Interviewer: The target is a helix-turn-helix domain-containing protein: MTTHYRRHHRSPKDELLPLTVVLDELGITRASWYRWRNRGLGPKVHRLPNGHLRVRRSELDSFLREMEES

The starting nanobody, numbered sequentially along its chain, is: EVQLVESGGGLVQPGGSLTLSCAASGSLRSMRKLAWYRQAPGKKRELVAEIFGRVLTVYMDSVKGRFTISRDNAKNSVYLQMNSLRAEDTAVYYCAAMGEWGSSGGQTHWGQGTLVTVSS

Here is the predicted structure of the unmutated complex.
């Protein structure tokens, strides 16, 4: 399998991913996610006015690289 | 391909301790998440503890403070230290590895399980 790390942080379309997509990509439950958040851990989030959380594609990818390198 | 083999299960009295080990035949370093699940007779398999990367641990509420998951990439193994065991901890325990770094989603690889019986 050929895997490429994203390298275009300057893309004008840096998607804001809904939490369901983020959980699926991380392979964790919503409960685990909130346990991470309660400890100040996990990728950077953006909070919408309605209270829903979003994660930019670039921030999720950066988080995953950081975790792999730790 | 990762193959997982658990060991360390057995019969133990309430309040006792056990260490479960999970040895891998493939590289665990390439896997994002390692976990222990358990399944008691007539119950659904449930997450006991997981570790994402090397430091992000999560435990089910009933085992927090009693169980510790750890990952040793150099020994290609994952462990579950179980202290203060209770009868309700009786179950078959499964090691799992999920997701390769650099890929989205991923296949879960399961061990065959090791039986832990907590009984006086």
């Amino acid at each position: 399998m050929t895997t490429h790390y994203r390298r275009h942080h300057r893309s004008p379309k840096d998607e804001l991913l809904p939490l369901t997509v983020v959980l699926d990509e991380l392979g964790i439950t919503r409960a685990s996610w909130y346990r991470w958040r309660n400890r100040g851990l996990g990728p950077k989030v953006h909070r919408l006015p309605n209270g829903h959380l979003r994660v930019r594609r670039s921030e999720l990818d950066s988080f995953l690289r950081e975790m792999e390198e730790s | 391909e990762v193959q997982l083999v658990e060991s360390g299960g057995g019969l133990v009295q309430p309040g006792g301790s056990l260490t479960l080990s999970c040895a891998a035949s493939g590289s665990l370093r390439s896997m994002r998440k390692l976990a222990w699940y358990r399944q008691a007779p007539g119950k659904k398999r449930e997450l006991v503890a997981e570790i994402f990367g090397r430091v992000l641990t999560v435990y089910m509420d009933s085992v927090k403070g009693r169980f510790t998951i750890s990952r040793d990439n150099a020994k290609n193994s994952v462990y579950l230290q179980m202290n203060s065991l209770r009868a309700e901890d009786t179950a078959v325990y499964y090691c799992a590895a999920m997701g390769e770094w650099g890929s989205s989603g991923g296949q879960t690889h399961w061990g065959q399980g090791t039986l832990v019986t907590v009984s006086s």

Designer: None of these binders has been made or tested; structures and outcomes alike are computed.

Interviewer: Does the binder replacement W101G impair binding?

Designer: Yes, predicted binding is severely impaired. W101, in CDR3, rests against the target's L64, M67 and E68. Glycine removes the whole ring, probably costing hydrophobic contact, and no reliable pose emerges.

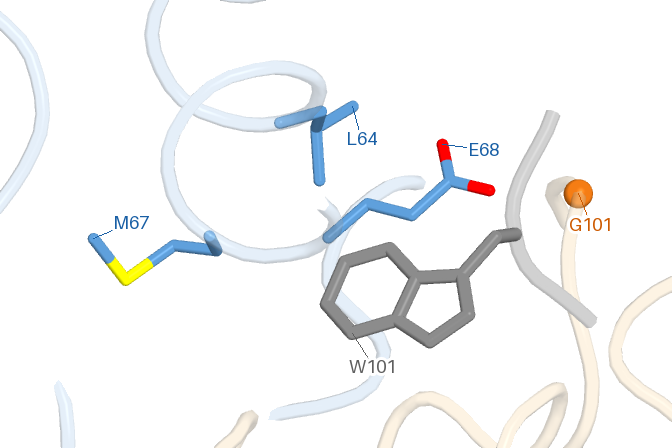
W101G overlaid on the parent pose, with the old side chain gray, the new residue orange and target L64, M67 and E68 blue. In every panel, a dashed line is a polar contact in that particular model; only those that persist from model to model count as bonds in the text.

Interviewer: What's the likely effect of S103D?

Designer: A predicted loss in binding. S103, in CDR3, only grazes target T3, and the aspartate candidate cannot be placed confidently. So faint a contact doesn't explain the loss.

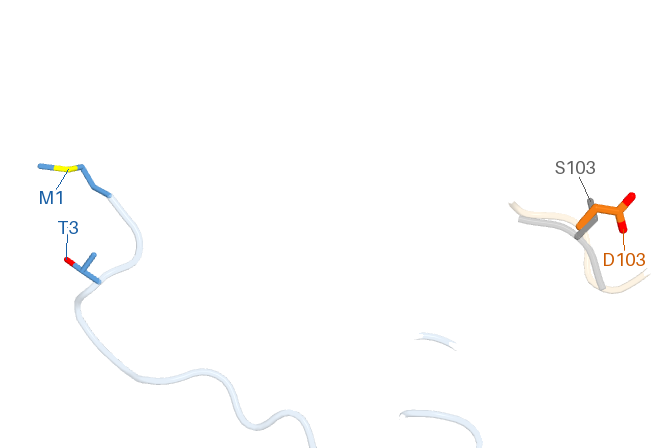
S103D with target M1 and T3.

Interviewer: Is binding preserved, improved or reduced following E100Y with W101Y?

Designer: Greatly reduced, by prediction. Binder E100 has no stable contact, while W101 lies against target L64, M67 and E68. With both tyrosines the pose is uncertain. A smaller ring at 101 may cover that patch poorly, but either replacement could contribute.

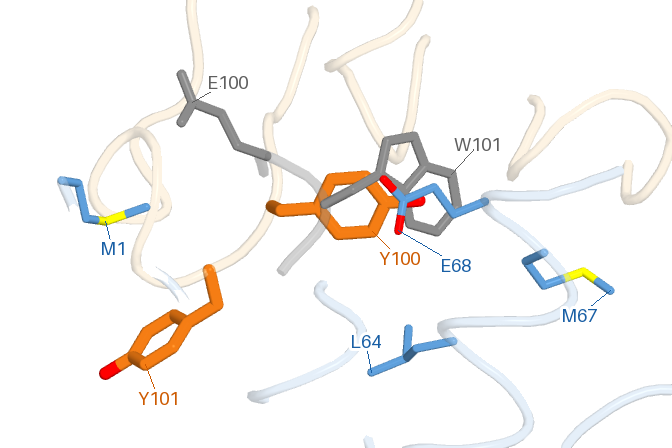
E100Y and W101Y overlaid on the parent pose, with target M1, L64, M67 and E68.

Interviewer: Does E50Y give better affinity than the parent sequence has?

Designer: No, far poorer predicted affinity. E50, in CDR2, hydrogen-bonds to target S32, and the tyrosine candidate finds no convincing pose. A bulky neutral ring may fit badly in this polar spot.

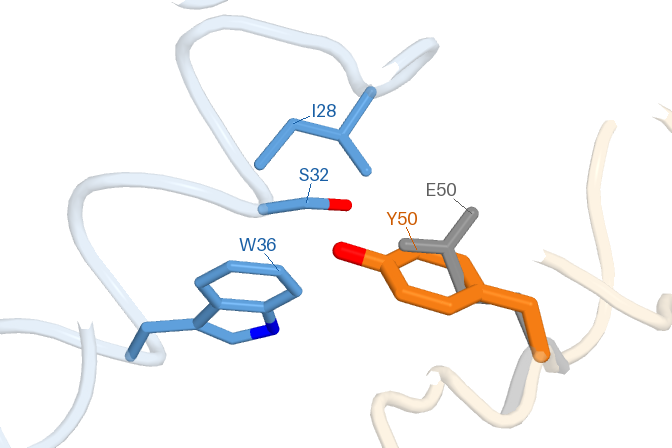
E50Y overlaid on the parent pose, with target I28, S32 and W36.

Interviewer: How should K33E with G105D rank against the parent sequence?

Designer: Below it in predicted binding. K33, in CDR1, hydrogen-bonds to the backbone of target G27, and G105, in CDR3, brushes target D24 and E25. The new pose is unreliable. Glutamate cannot donate that bond, and aspartate may repel the acidic pair, but the effects aren't separable.

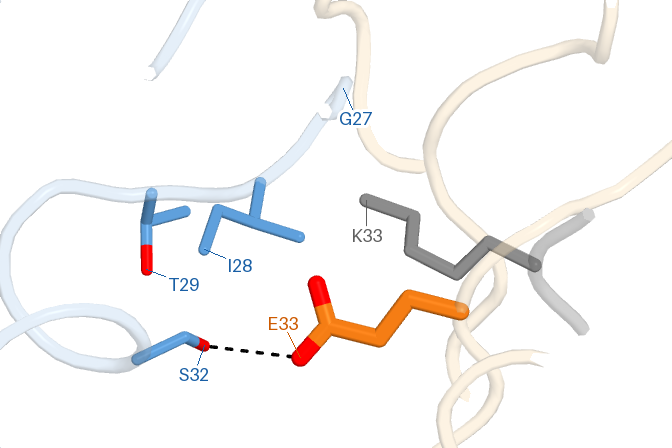
K33E with target G27, I28, T29 and S32.

Interviewer: I'm deciding whether to order E100R. Does it bind better or worse?

Designer: Better, as modelled, so it becomes the parent sequence. Neither side chain holds a steady contact from this CDR3 position, though binder R54 now meets target S70. Positive charge may suit the target's acidic residues, but the contacts give no direct explanation.

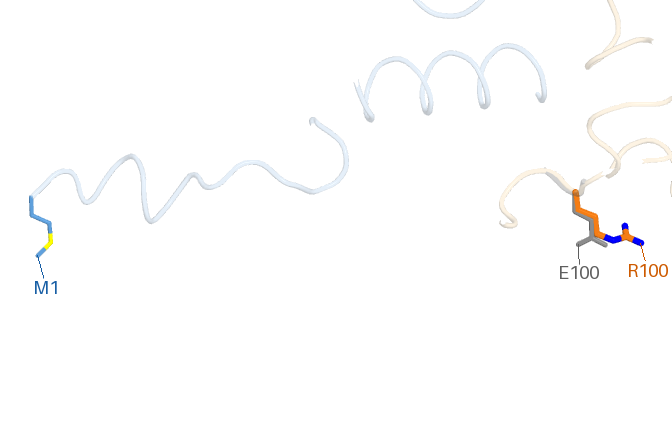
E100R with target M1.

Interviewer: Does K33L with M98R impair binding?

Designer: No, predicted binding improves, and both carry forward. Binder position 33 trades its bond to target G27 for nonpolar contact with I28. In CDR3, M98 has no lasting contact in the parent sequence, whereas R98 bonds to the backbone of target G27 and lies against I28 and T29. Arginine seems to inherit lysine's role, though neither replacement earns sole credit.

The pose also shifts. Target R35 exchanges a salt bridge with binder D61 for one with E50 and meets framework L47, while binder R32 reaches target L64. Binder T57 and V58 let go of target R39 and S32, respectively.

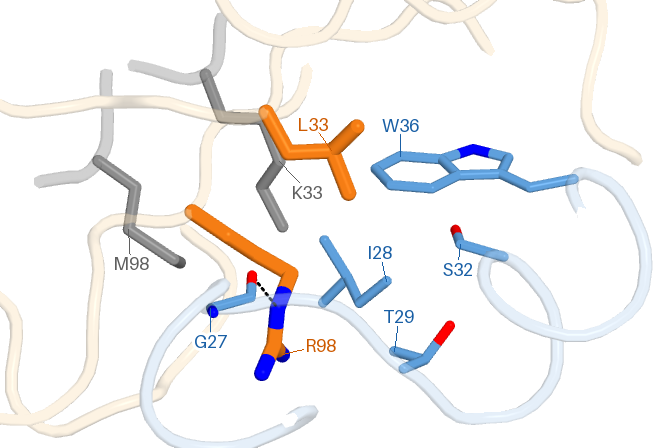
K33L and M98R with target G27, I28, T29, S32 and W36.

Interviewer: What's the likely effect of E50Y with R98F?

Designer: A large predicted loss. Binder Y50 keeps glutamate's hydrogen bonds to target S32 and W36 but lacks the salt bridge to R35. Binder F98 loses arginine's hold on target G27, I28 and T29. The pose moves, separating binder L33 from target I28. Both lost charged groups plausibly matter.

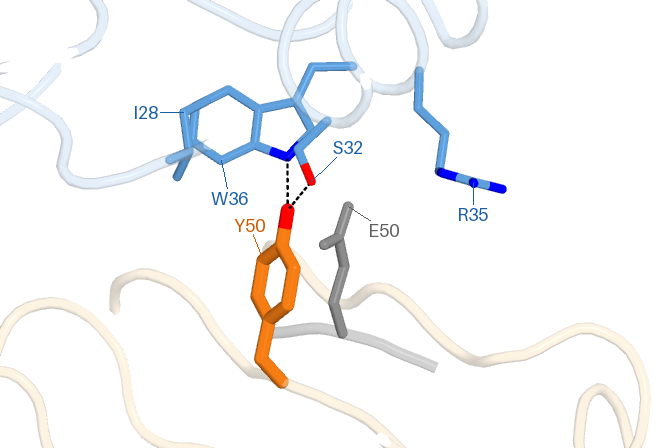
E50Y with target I28, S32, R35 and W36.

Interviewer: Is binding preserved, improved or reduced after V55S with V58E?

Designer: Sharply reduced, in the prediction. In CDR2, serine loses valine's contact with target M67. Binder position 58 still touches target R39, adding a salt bridge to it and contact with W36. Lost hydrophobic packing, or a charge beside that ring, may outweigh the new bridge.

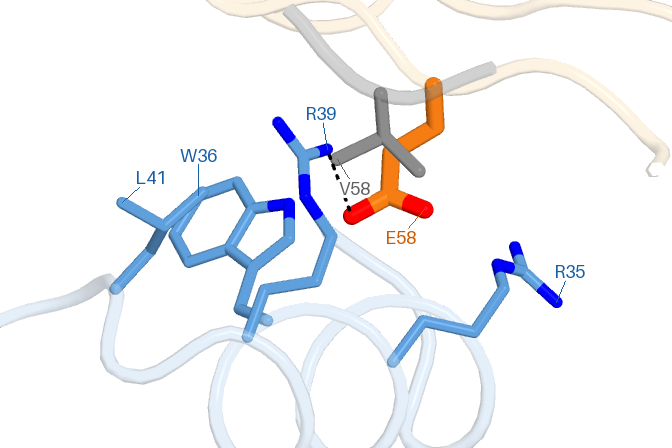
V58E with target R35, W36, R39 and L41.

Interviewer: Does F52I improve on the parent sequence's affinity?

Designer: No, expected affinity is much poorer. F52, in CDR2, nestles among target L26, I28, W36, F63, L64 and M67. Isoleucine yields no dependable pose, suggesting that this hydrophobic pocket needs a broad ring to fill it.

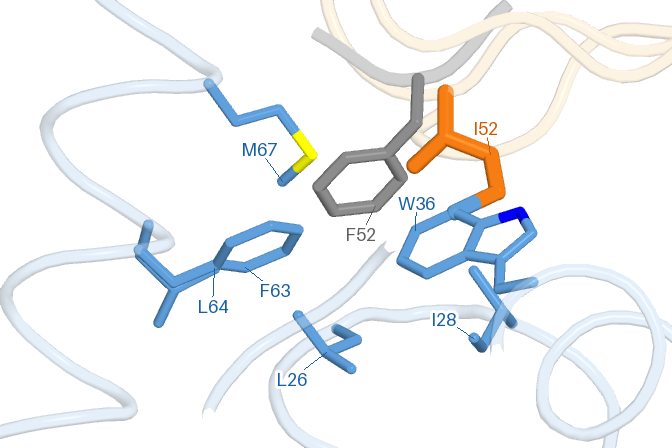
F52I with target L26, I28, W36, F63, L64 and M67.

Interviewer: Where does E50Q rank against the parent sequence?

Designer: Below it in computed binding. Glutamine retains the hydrogen bonds to target S32 and W36 but forfeits the salt bridge to R35. Since the two side chains are nearly the same shape, this points to the charge itself.

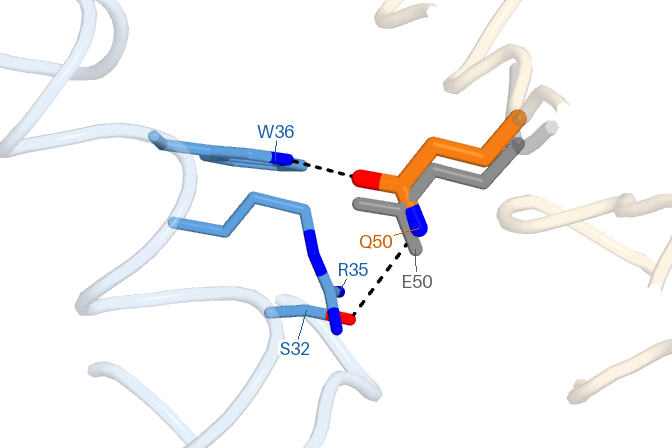
E50Q with target S32, R35 and W36.

Interviewer: Suppose I order V55K. Should it bind better or worse?

Designer: Better, by prediction, and it joins the parent sequence. Lysine keeps valine's contact with target M67 and adds packing and a salt bridge with E69. Its carbon stem apparently does valine's job while its tip reaches the acid.

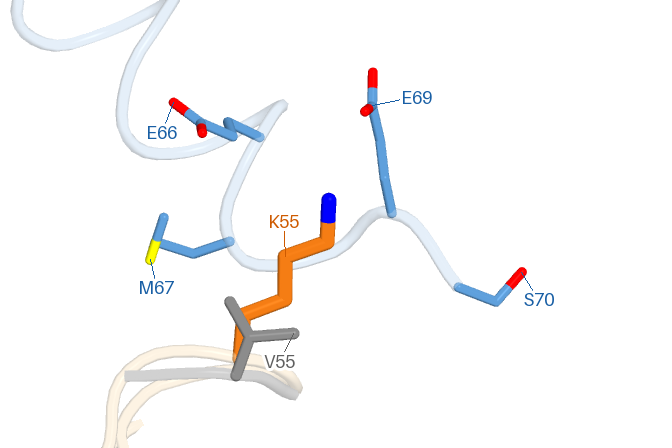
V55K with target E66, M67, E69 and S70.

Interviewer: Does L34V impair binding?

Designer: No, predicted binding is left intact. Neither residue at this CDR1 position engages the target consistently. Binder W101 picks up target D24 without evident benefit, and the parent sequence stays.

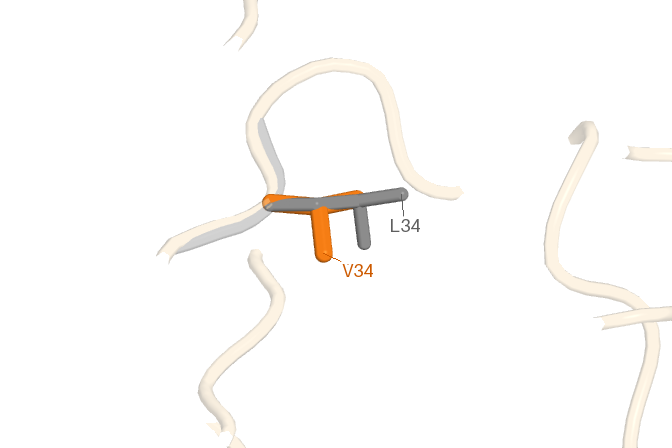
L34V, with no target residue near enough to draw.

Interviewer: What's the likely effect of K55M with R98L?

Designer: A steep fall in predicted binding. Methionine gives up target M67 and the E69 salt bridge, merely skimming E66. Leucine touches target G27 and I28 but cannot make arginine's hydrogen bond. Either loss could dominate, and a new bond from binder R100 to the backbone of target E25 apparently doesn't compensate.

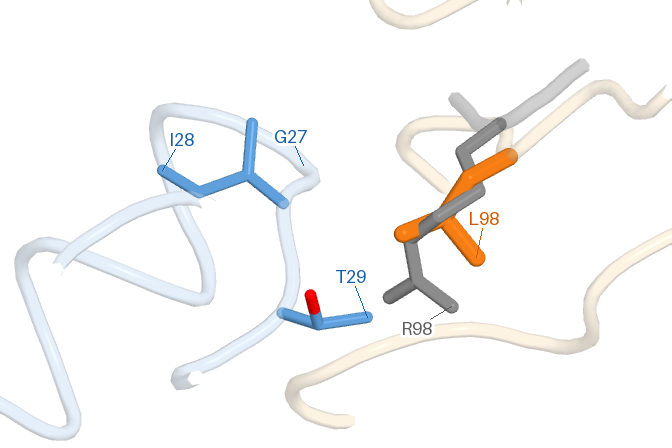
R98L with target G27, I28 and T29.

Interviewer: Is binding preserved, improved or reduced with G53L?

Designer: Preserved, as modelled. In CDR2, leucine settles against target M67 and E68, which glycine hardly reaches, while binder R32 loses target L64. Those changes may cancel, and the parent sequence keeps glycine.

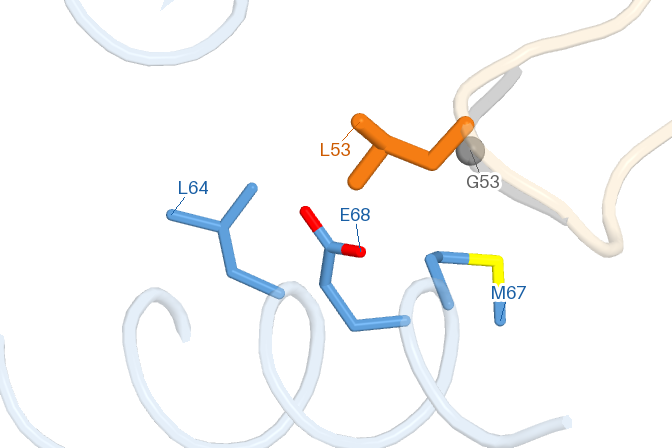
G53L with target L64, M67 and E68.

Interviewer: Does R32F give better affinity than the parent sequence?

Designer: No, about equal predicted affinity, so arginine stays. This CDR1 position swaps a bond to the backbone of target E25 and contact with L64 for contact with E68. Binder R100 takes over both lost interactions, which may explain the tolerance.

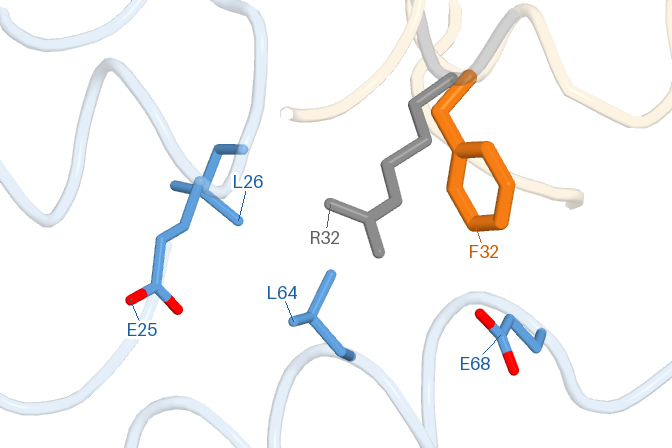
R32F with target E25, L26, L64 and E68.

Interviewer: How should R54P with V58I rank?

Designer: Below the parent sequence in predicted binding. R54, in CDR2, shares a backbone-to-backbone hydrogen bond with target M67 and touches E68 and S70; proline only rests against M67. Isoleucine keeps valine's contact with target R39 and adds W36. Proline's rigidity and missing amide hydrogen make it a suspect, but it isn't isolated here.

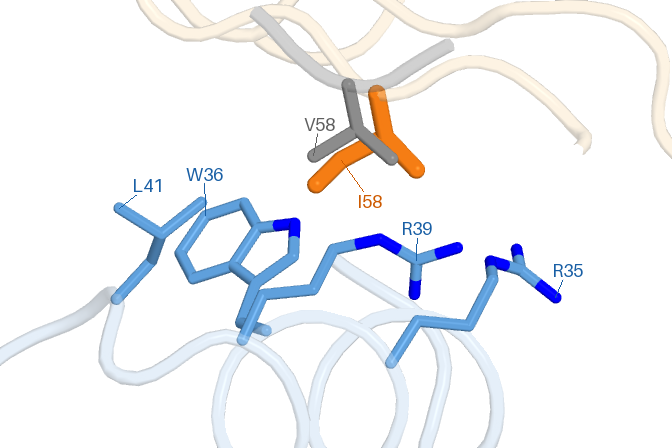
V58I with target R35, W36, R39 and L41.

Interviewer: If I order L33G, should it bind better or worse?

Designer: Worse; predicted binding drops. Leucine leans on target I28, while glycine makes no stable contact, probably leaving that nonpolar side chain less covered.

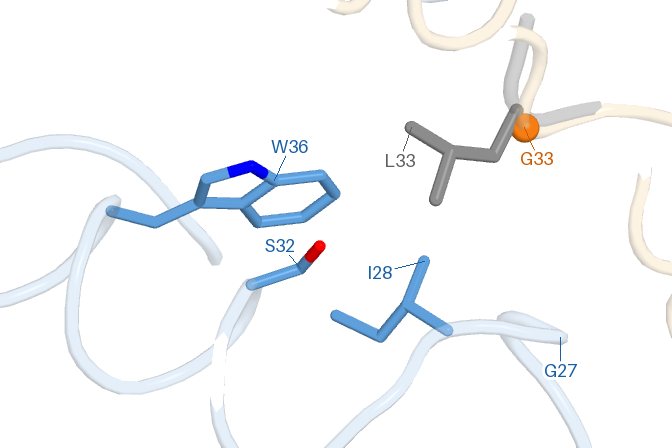
L33G with target G27, I28, S32 and W36.

Interviewer: Which candidate is best overall?

Designer: The one carrying K33L, V55K, M98R and E100R, which ranks far above the start in predicted binding and has a confidently modelled interface: EVQLVESGGGLVQPGGSLTLSCAASGSLRSMRLLAWYRQAPGKKRELVAEIFGRKLTVYMDSVKGRFTISRDNAKNSVYLQMNSLRAEDTAVYYCAARGRWGSSGGQTHWGQGTLVTVSS

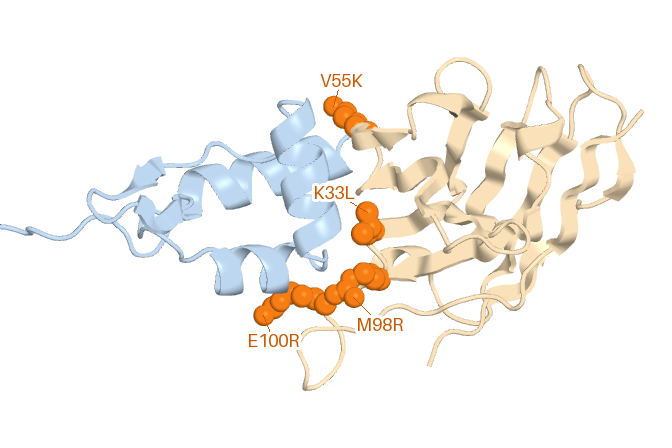
The final complex, with the target pale blue, the binder pale orange and side chains that differ from the start as orange spheres.

Interviewer: What does this target want from a binder?

Designer: The predictions favor a hydrophobic center edged with well-placed charges. The binder's aromatic F52 and aliphatic L56 cover the target patch around W36, F63 and M67, while nonpolar binder L33 covers target I28. Around them, they favor glutamate at binder position 50 for target S32, R35 and W36, lysine at 55 for target E69, and arginine at 98 for the backbone of target G27, though R98 is only ever changed alongside another residue. Arginine also beats glutamate at 100, and touches target E25 in the final model.

Binder positions 32, 34 and 53 tolerate the replacements tried. The predictions argue against shrinking binder F52, stripping L33, neutralizing E50 or putting aspartate at 103, and, with less certain blame, against proline at 54, serine at 55, nonpolar residues in place of K55 or R98, and acids at 33, 58 or 105. They also favor keeping W101: replacing it is very costly in the starting design, although it has no steady contact in the final pose.